# A helical minibinder against a DUF424 family protein

The starting design, a 64-residue minibinder, lay against a DUF424 family protein from the DPANN group, touching it with its second and third helices.

Target: MLIVKEHIFEQTKTILAIVDEELLGKKIVEGNKILDLKSQFYKGKKMNELAILDKIRFSAQINAVGKKTISLLRKNKFIETTKTIGSVPYAQIILIRD

Starting design: MLERIKNEYREKLLGAYTVEELKKVLRAFVGRLQDEGFSGETVILSAAELHVFWRKVMKARAAQ

Backbone model:
């Protein structure tokens, strides 16, 4: 299962933070880079893949963390590039539409 | 450093006239902030700020 937090930013565009459930609450550090998954930014609710894909349709951006999260987004053709910290993949996806 | 980078990319957005150009600039901005080590929250909120800025620029262009 994946954890999804919806953030509503000015002028009503939704931003999604999506993280693998097992990563929530961890802090991942590699060199000078930090991925702090203890942040309230990621503290959302469990959501199945179909519900997540439906939410994405109305979202302007995704902050995605974890192998399962990246796999879902790659299967659905949302991934352009990914980065890693430690062995944890992450991405920010710009979905802005006309 | 964050505000300096934001201003740099606001300048780049003044040359963006289409959504695809906006997205290209925003993807570059996101990559730059990630390389500098900013948190995911900071990166995504900063990108949203620049998107709002560009919408204001586009509004101003339409009013001319």
């Amino acid at each position: 299962m994946l954890i999804v937090k919806e953030h509503i930013f000015e002028q009503t565009k939704t931003i999604l933070a999506i993280v693998d459930e097992e990563l929530l609450g961890k802090k991942i550090v590699e060199g000078n880079k930090i991925l702090d998954l203890k942040s309230q930014f990621y503290k959302g609710k469990k959501m199945n893949e179909l519900a997540i894909l439906d939410k994405i349709r109305f979202s302007a951006q995704i902050n995605a963390v974890g192998k399962k999260t990246i796999s879902l987004l790659r299967k659905n053709k949302f991934i352009e590039t990914t980065k890693t910290i430690g062995s944890v993949p992450y991405a920010q996806i710009i979905l802005i539409r006309d | 450093m964050l505000e300096r980078i934001k201003n740099e990319y606001r300048e780049k957005l003044l040359g963006a006239y289409t959504v695809e150009e906006l997205k290209k600039v925003l993807r570059a901005f996101v990559g730059r902030l990630q390389d500098e080590g900013f948190s995911g929250e900071t990166v995504i909120l900063s990108a949203a700020e620049l998107h709002v800025f560009w919408r204001k620029v586009m509004k101003a262009r339409a009013a001319q």

Binder helix 2 ran along target Gln92, Ile94 and Ile96, with salt bridges to target Glu80 and Lys83. Helix 3 covered target Phe9, Ile15, Phe41, Gln61 and Asn63. All structures and binding effects here were computed, not measured.

Each step substituted binder residues in the working design, the best one up to that point.

## Step 1: Leu26 to Ala, Val52 to Ser

Leu26 rested on target Ile94, and Val52 on target Phe9. This variant was predicted to bind far worse. No reliable pose emerged, perhaps because two hydrophobic contacts were trimmed together.

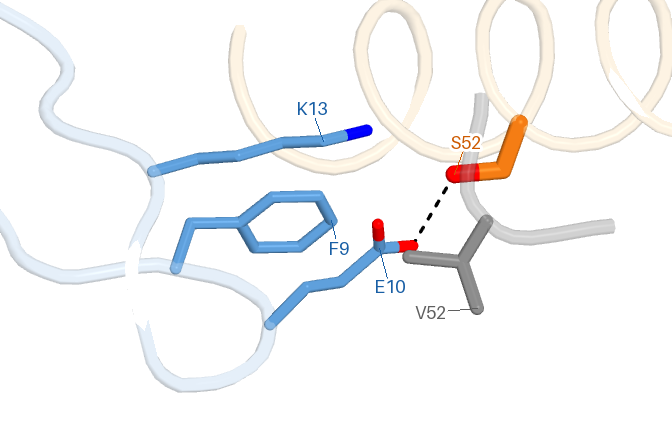
Val52 to Ser near target Phe9, Glu10 and Lys13, with the old side chain gray, the new one orange and target residues blue. Throughout, dashed lines are the polar contacts of just the one model drawn; the text counts only contacts that most of the models share.

## Step 2: Leu26 to Met, Gln34 to Tyr

Leu26 touched target Ile94, while Gln34 hydrogen-bonded to target Lys83 and lay against target Tyr90. The model said the pair weakened the interface. The pose was too uncertain to explain why.

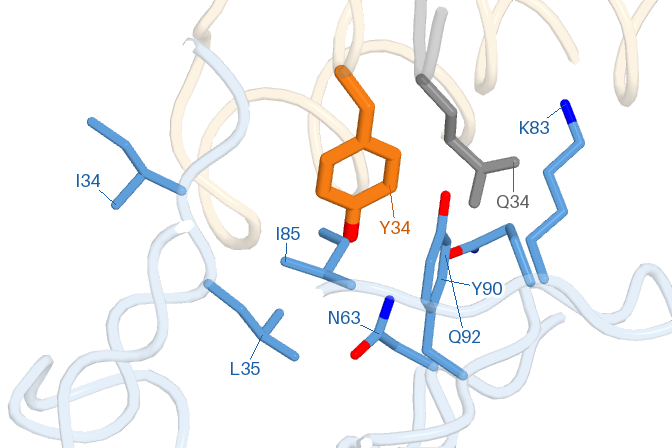
Gln34 to Tyr near target Lys83 and Tyr90.

## Step 3: Ile44 to Ser

Ile44, in helix 3, sat among target Ile15, Phe41, Gln61, Asn63 and Gln92. Predicted affinity improved greatly, and this became the working design. Ser44 still touched Ile15 and Phe41 but added hydrogen bonds to Asn63 and Gln92, amides that a small hydroxyl probably suited better than a branched hydrocarbon. Binder Arg27 traded its salt bridge with target Glu80 for a hydrogen bond to the target Ile94 backbone.

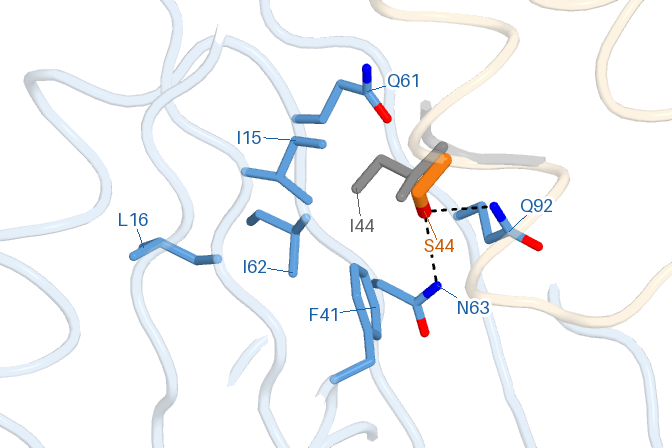
Ile44 to Ser among target Ile15, Phe41, Asn63 and Gln92.

## Step 4: Gln34 to Phe

Gln34 hydrogen-bonded to target Lys83. All told, the variant was expected to bind more weakly. The ring reached target Tyr90, but both that hydrogen bond and binder Asp35's salt bridge to Lys83 disappeared, suggesting that the lysine needed a polar partner.

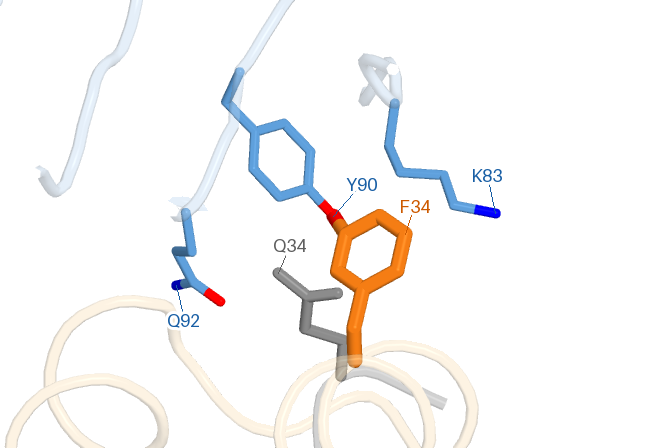
Gln34 to Phe near target Lys83 and Tyr90.

## Step 5: Arg27 to Phe, Glu41 to Ile

Arg27 bonded to the target Ile94 backbone; Glu41 hydrogen-bonded to target Ser39 and touched target Phe41. The modelled interface bound much worse, and its pose was unreliable. Neither new side chain could form hydrogen bonds, which may have contributed.

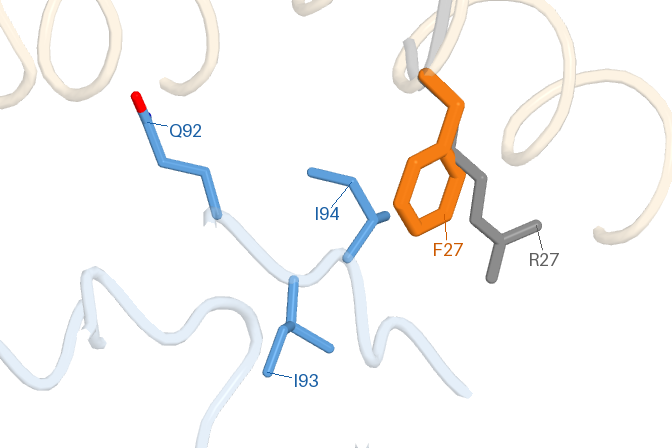
Arg27 to Phe near target Gln92 and Ile94, overlaid on the working design's pose.

## Step 6: Gly31 to Glu

Gly31, in helix 2, only grazed target Lys83. The model left the interface about as strong, so the working design stayed. Glu31 formed a salt bridge with Lys83 while binder Gln34 lost its hydrogen bond there, apparently exchanging one partner for another.

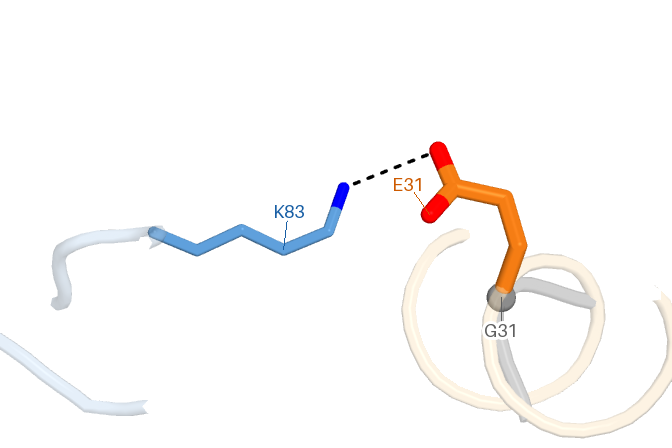
Gly31 to Glu beside target Lys83.

## Step 7: Leu26 to Gly, Val52 to Trp

Leu26 covered target Ile94, and Val52 met target Phe9 and Glu10. Predicted affinity fell sharply. Trp52 hydrogen-bonded to Glu10 but left Phe9. Gly26 scarcely reached Ile94, and binder Lys23 and Arg27 also let go of it. Uncovering that hydrophobic side chain was a plausible cost, as was putting flexible glycine in a helix.

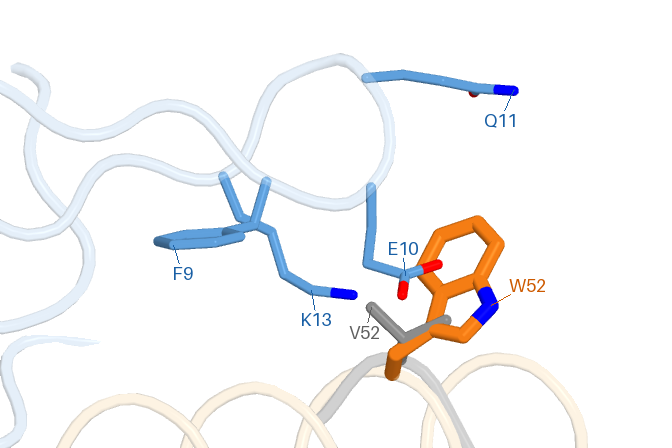
Val52 to Trp near target Phe9 and Glu10.

## Step 8: Lys23 to Ala

Lys23 lay across target Ile94 and Ile96 and hydrogen-bonded to the latter's backbone. Overall, predicted binding was about the same, and the substitution was not kept. Ala23 barely reached either isoleucine, so the lysine's contacts seemed dispensable.

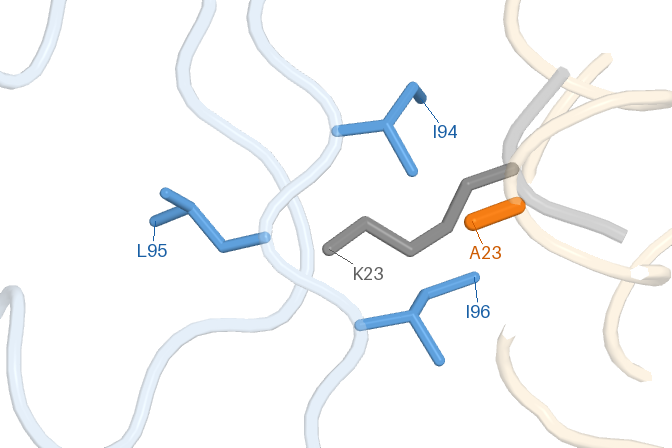
Lys23 to Ala near target Ile94 and Ile96.

## Step 9: Leu22 to Met, Glu41 to Phe

Leu22 touched target Ile96, and Glu41 met target Ser39 and Phe41. This variant was computed to bind worse. Both replacements kept their packing partners, but the hydrogen bond to Ser39 vanished and binder Val19 left Ile96. Either loss could have mattered.

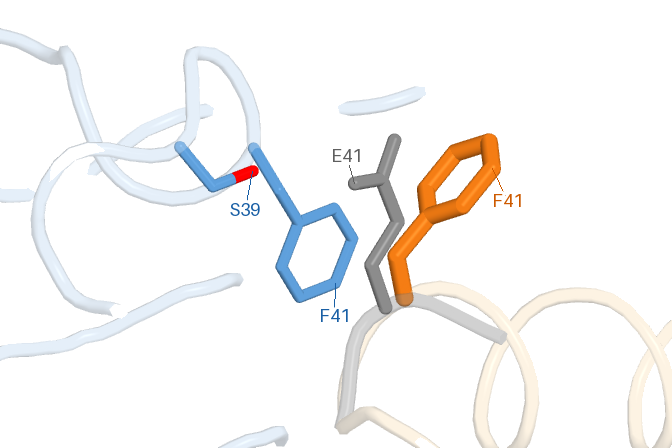
Glu41 to Phe near target Ser39 and Phe41.

## Step 10: Val30 to Leu, Ala47 to Gln

Val30 leaned on target Gln92, while Ala47 brushed target Gln61. The model saw little change in interface strength, and neither substitution was retained. Leu30 stayed on Gln92. Gln47 reached target Ile94 as binder Lys23 and Leu26 left it, perhaps taking over their role.

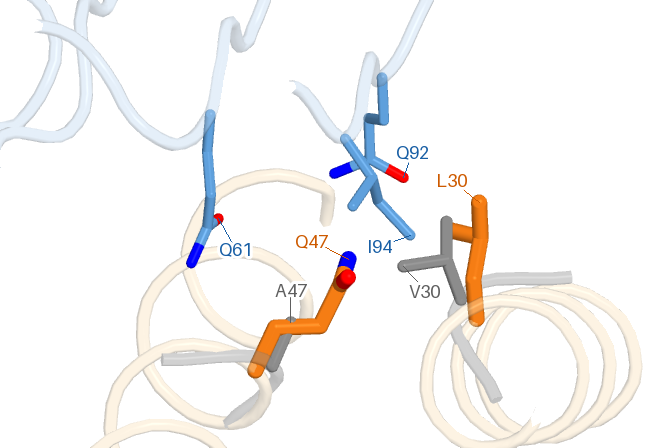
Val30 to Leu and Ala47 to Gln near target Gln61, Gln92 and Ile94.

## Step 11: Val19 to Met, Ser44 to Gln

Val19 touched target Ile96 and Asp98; Ser44 hydrogen-bonded to target Asn63 and Gln92. Expected affinity dropped steeply. Met19 kept only Ile96. Gln44 bonded to Asn63 and the target Ile62 backbone, but lost the Gln92 hydrogen bond and its contact with target Phe41. The longer side chain may have crowded the site, though Met19 could share the blame.

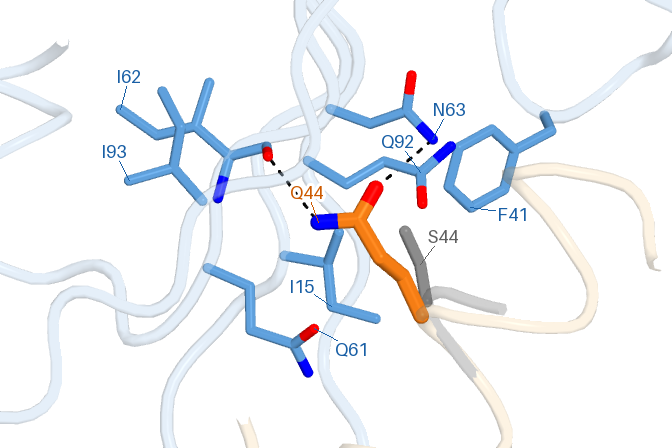
Ser44 to Gln near target Ile62, Asn63 and Gln92.

## Step 12: Leu22 to Ile, Val30 to Met

Leu22 sat on target Ile96, and Val30 on target Gln92. On balance, the variant was predicted to bind about equally and was set aside. Both contacts survived, and Met30 reached target Ile94 while binder Arg27 withdrew from it. These positions seemed to tolerate some reshaping.

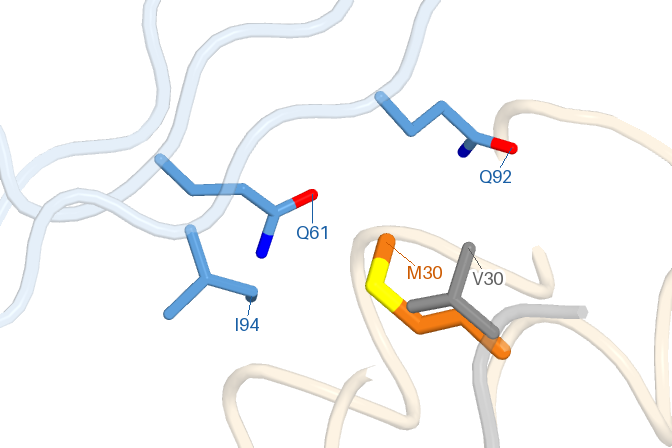
Val30 to Met near target Gln92 and Ile94.

## Step 13: Lys23 to Arg, Ala48 to Asp

Lys23 spanned target Ile94 and Ile96, and Ala48 faced target Phe9. The computed interface bound far worse, with no trustworthy pose. Because position 23 had tolerated alanine, the likelier cause was a carboxylate pressed against the aromatic ring, although that substitution was never isolated.

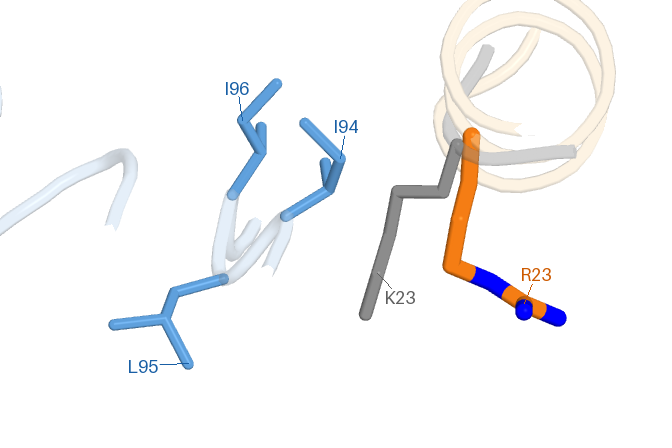
Lys23 to Arg near target Ile94 and Ile96, overlaid on the working design's pose.

## Step 14: Lys23 to Glu, Ser44 to Asn

Lys23 bonded to the target Ile96 backbone, and Ser44 to target Asn63 and Gln92. The model indicated a severely weakened interface and gave no dependable pose. Asparagine may have been too large, but the charge reversal at position 23 could also have hurt.

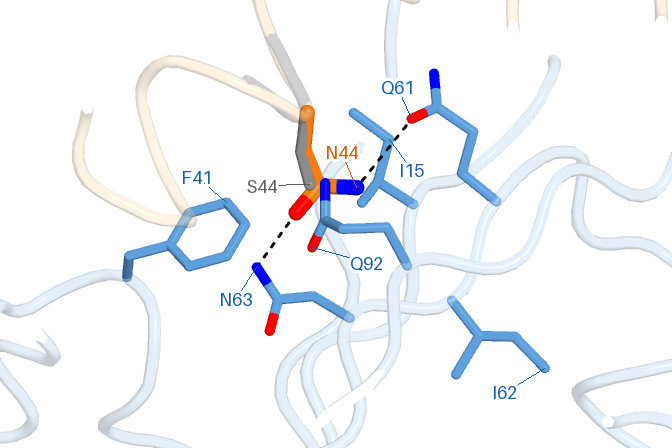
Ser44 to Asn near target Asn63 and Gln92.

## Step 15: Gly40 to Gln, Ser46 to Gly

Gly40, in helix 3, made a backbone hydrogen bond to target Asn63; Ser46 had no lasting target contact. Predicted affinity improved, and both substitutions entered the working design. Gln40 kept that bond, packed against target Leu35 and Tyr90, and hydrogen-bonded to target Gln92 through side chain and backbone. Gly46 still made no steady contact, so Gln40 was the likelier contributor, though it was not tested alone.

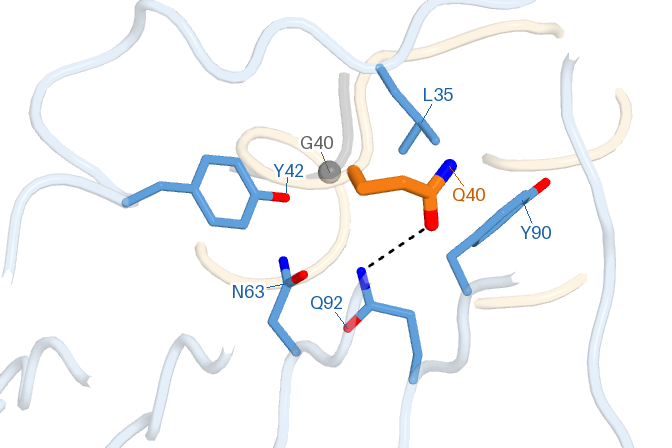
Gly40 to Gln among target Leu35, Asn63, Tyr90 and Gln92.

## Step 16: Leu26 to Val, Lys56 to Leu

Leu26 rested on target Ile94, and Lys56 skimmed target Glu10. Taken together, the substitutions were expected to weaken binding. Val26 still touched Ile94, but binder Lys23 lost contact with it, and Leu56 found no steady partner. Poorer cover of Ile94, or losing a positive charge near Glu10, might explain the decline.

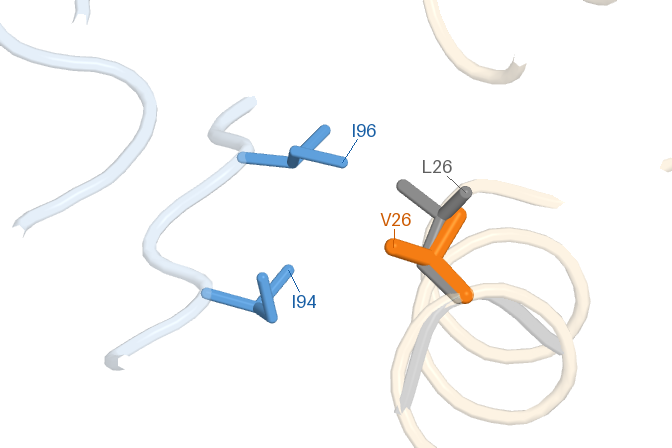
Leu26 to Val near target Ile94 and Ile96.

## Step 17: Gln40 to His, Glu41 to Phe

Gln40 hydrogen-bonded to target Gln92, and Glu41 to target Ser39. This variant was modelled as binding much worse. His40 kept the packing on target Leu35 and Tyr90 but bonded to target Tyr42 instead of Gln92, while binder Phe41 could not bond to Ser39. Those polar partners probably mattered beyond packing alone.

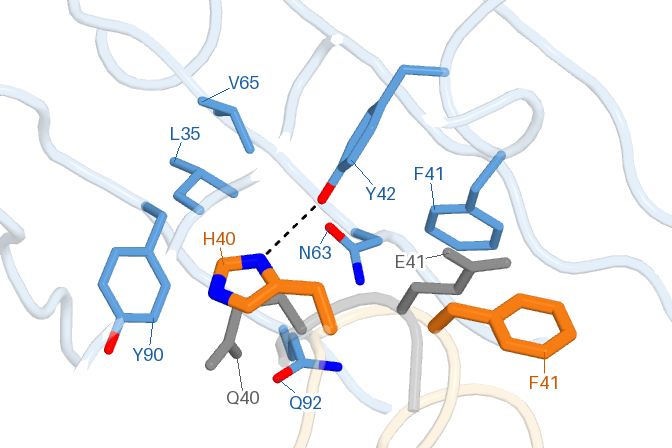
Gln40 to His and Glu41 to Phe near target Phe41, Tyr42 and Gln92.

## Step 18: Arg27 to Met, Ser44 to Tyr

Arg27 bonded to the target Ile94 backbone, and Ser44 nestled by target Ile15, Phe41, Asn63 and Gln92. The model said the interface weakened greatly, and it could not place the binder reliably. Tyrosine probably overfilled the site, though the arginine's loss may have contributed.

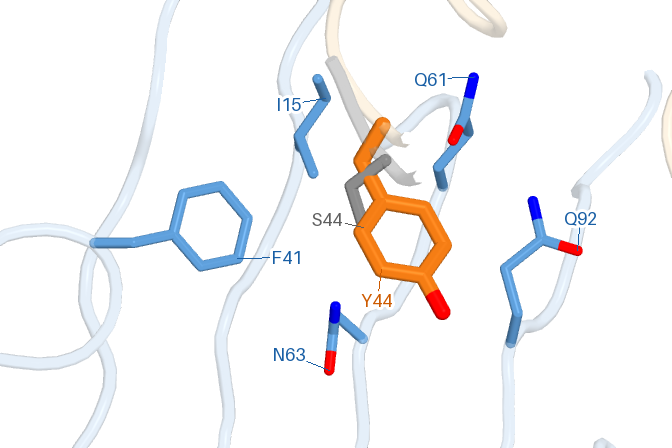
Ser44 to Tyr among target Ile15, Phe41, Asn63 and Gln92.

## Step 19: Gln34 to Arg, Ala47 to Val

Gln34 hydrogen-bonded to target Lys83, and Ala47 lightly touched target Gln61. Computed affinity was greatly reduced. Arg34 hardly met Lys83, plausibly through charge repulsion. Val47 pressed on Gln61, and binder Arg27 left target Ile94, so either substitution could have disturbed the fit.

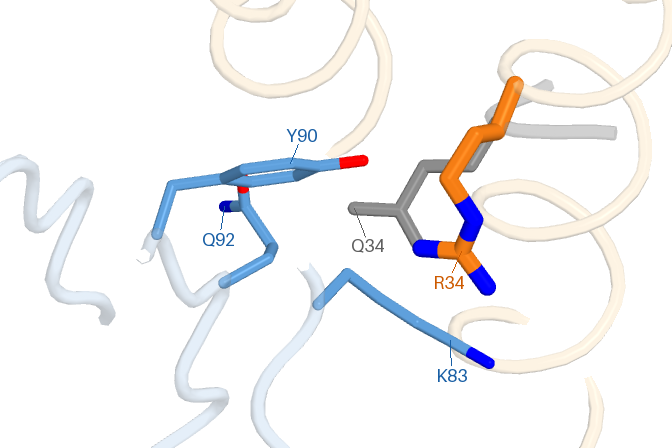
Gln34 to Arg near target Lys83 and Tyr90.

## The final design

The best design carried Ile44 to Ser, Gly40 to Gln and Ser46 to Gly. It was predicted to bind far better than the start, with a confidently modelled interface.

Final design: MLERIKNEYREKLLGAYTVEELKKVLRAFVGRLQDEGFSQETVSLGAAELHVFWRKVMKARAAQ

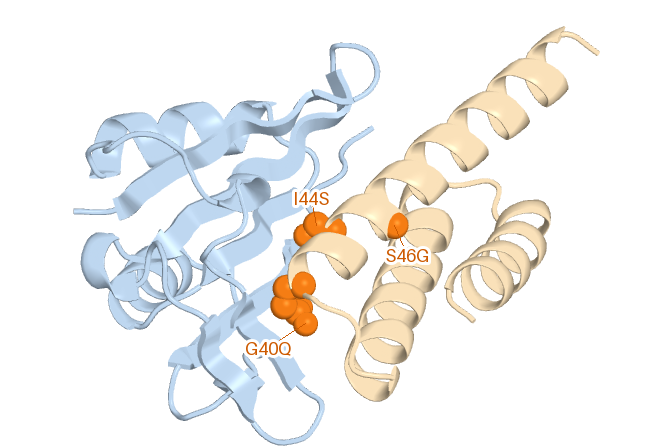
The final complex, with the target pale blue, the binder pale orange and side chains differing from the start as orange spheres.

## What this target wants

The predictions favored a polar core facing target Asn63 and Gln92: small serine at binder position 44 and, less certainly, glutamine at 40, which also covered target Leu35 and Tyr90. Every larger residue at 44 fared worse, although only isoleucine was compared in isolation.

Around that core, they favored hydrophobic cover for target Ile94 and Ile96, including binder Leu26, and small nonpolar Ala48 against target Phe9. Polar partners were preferred at the edges: binder Gln34 for target Lys83, Glu41 for target Ser39, and Arg27 for the target Ile94 backbone. Binder positions 22, 23, 30 and 31 allowed some variation.

The predictions argued against bulk at binder position 44, shrinking Leu26, a negative charge at 48, hydrophobic replacements at 27 or 41, and aromatic or positive residues at 34. Most of these warnings came from paired substitutions and remain inferences.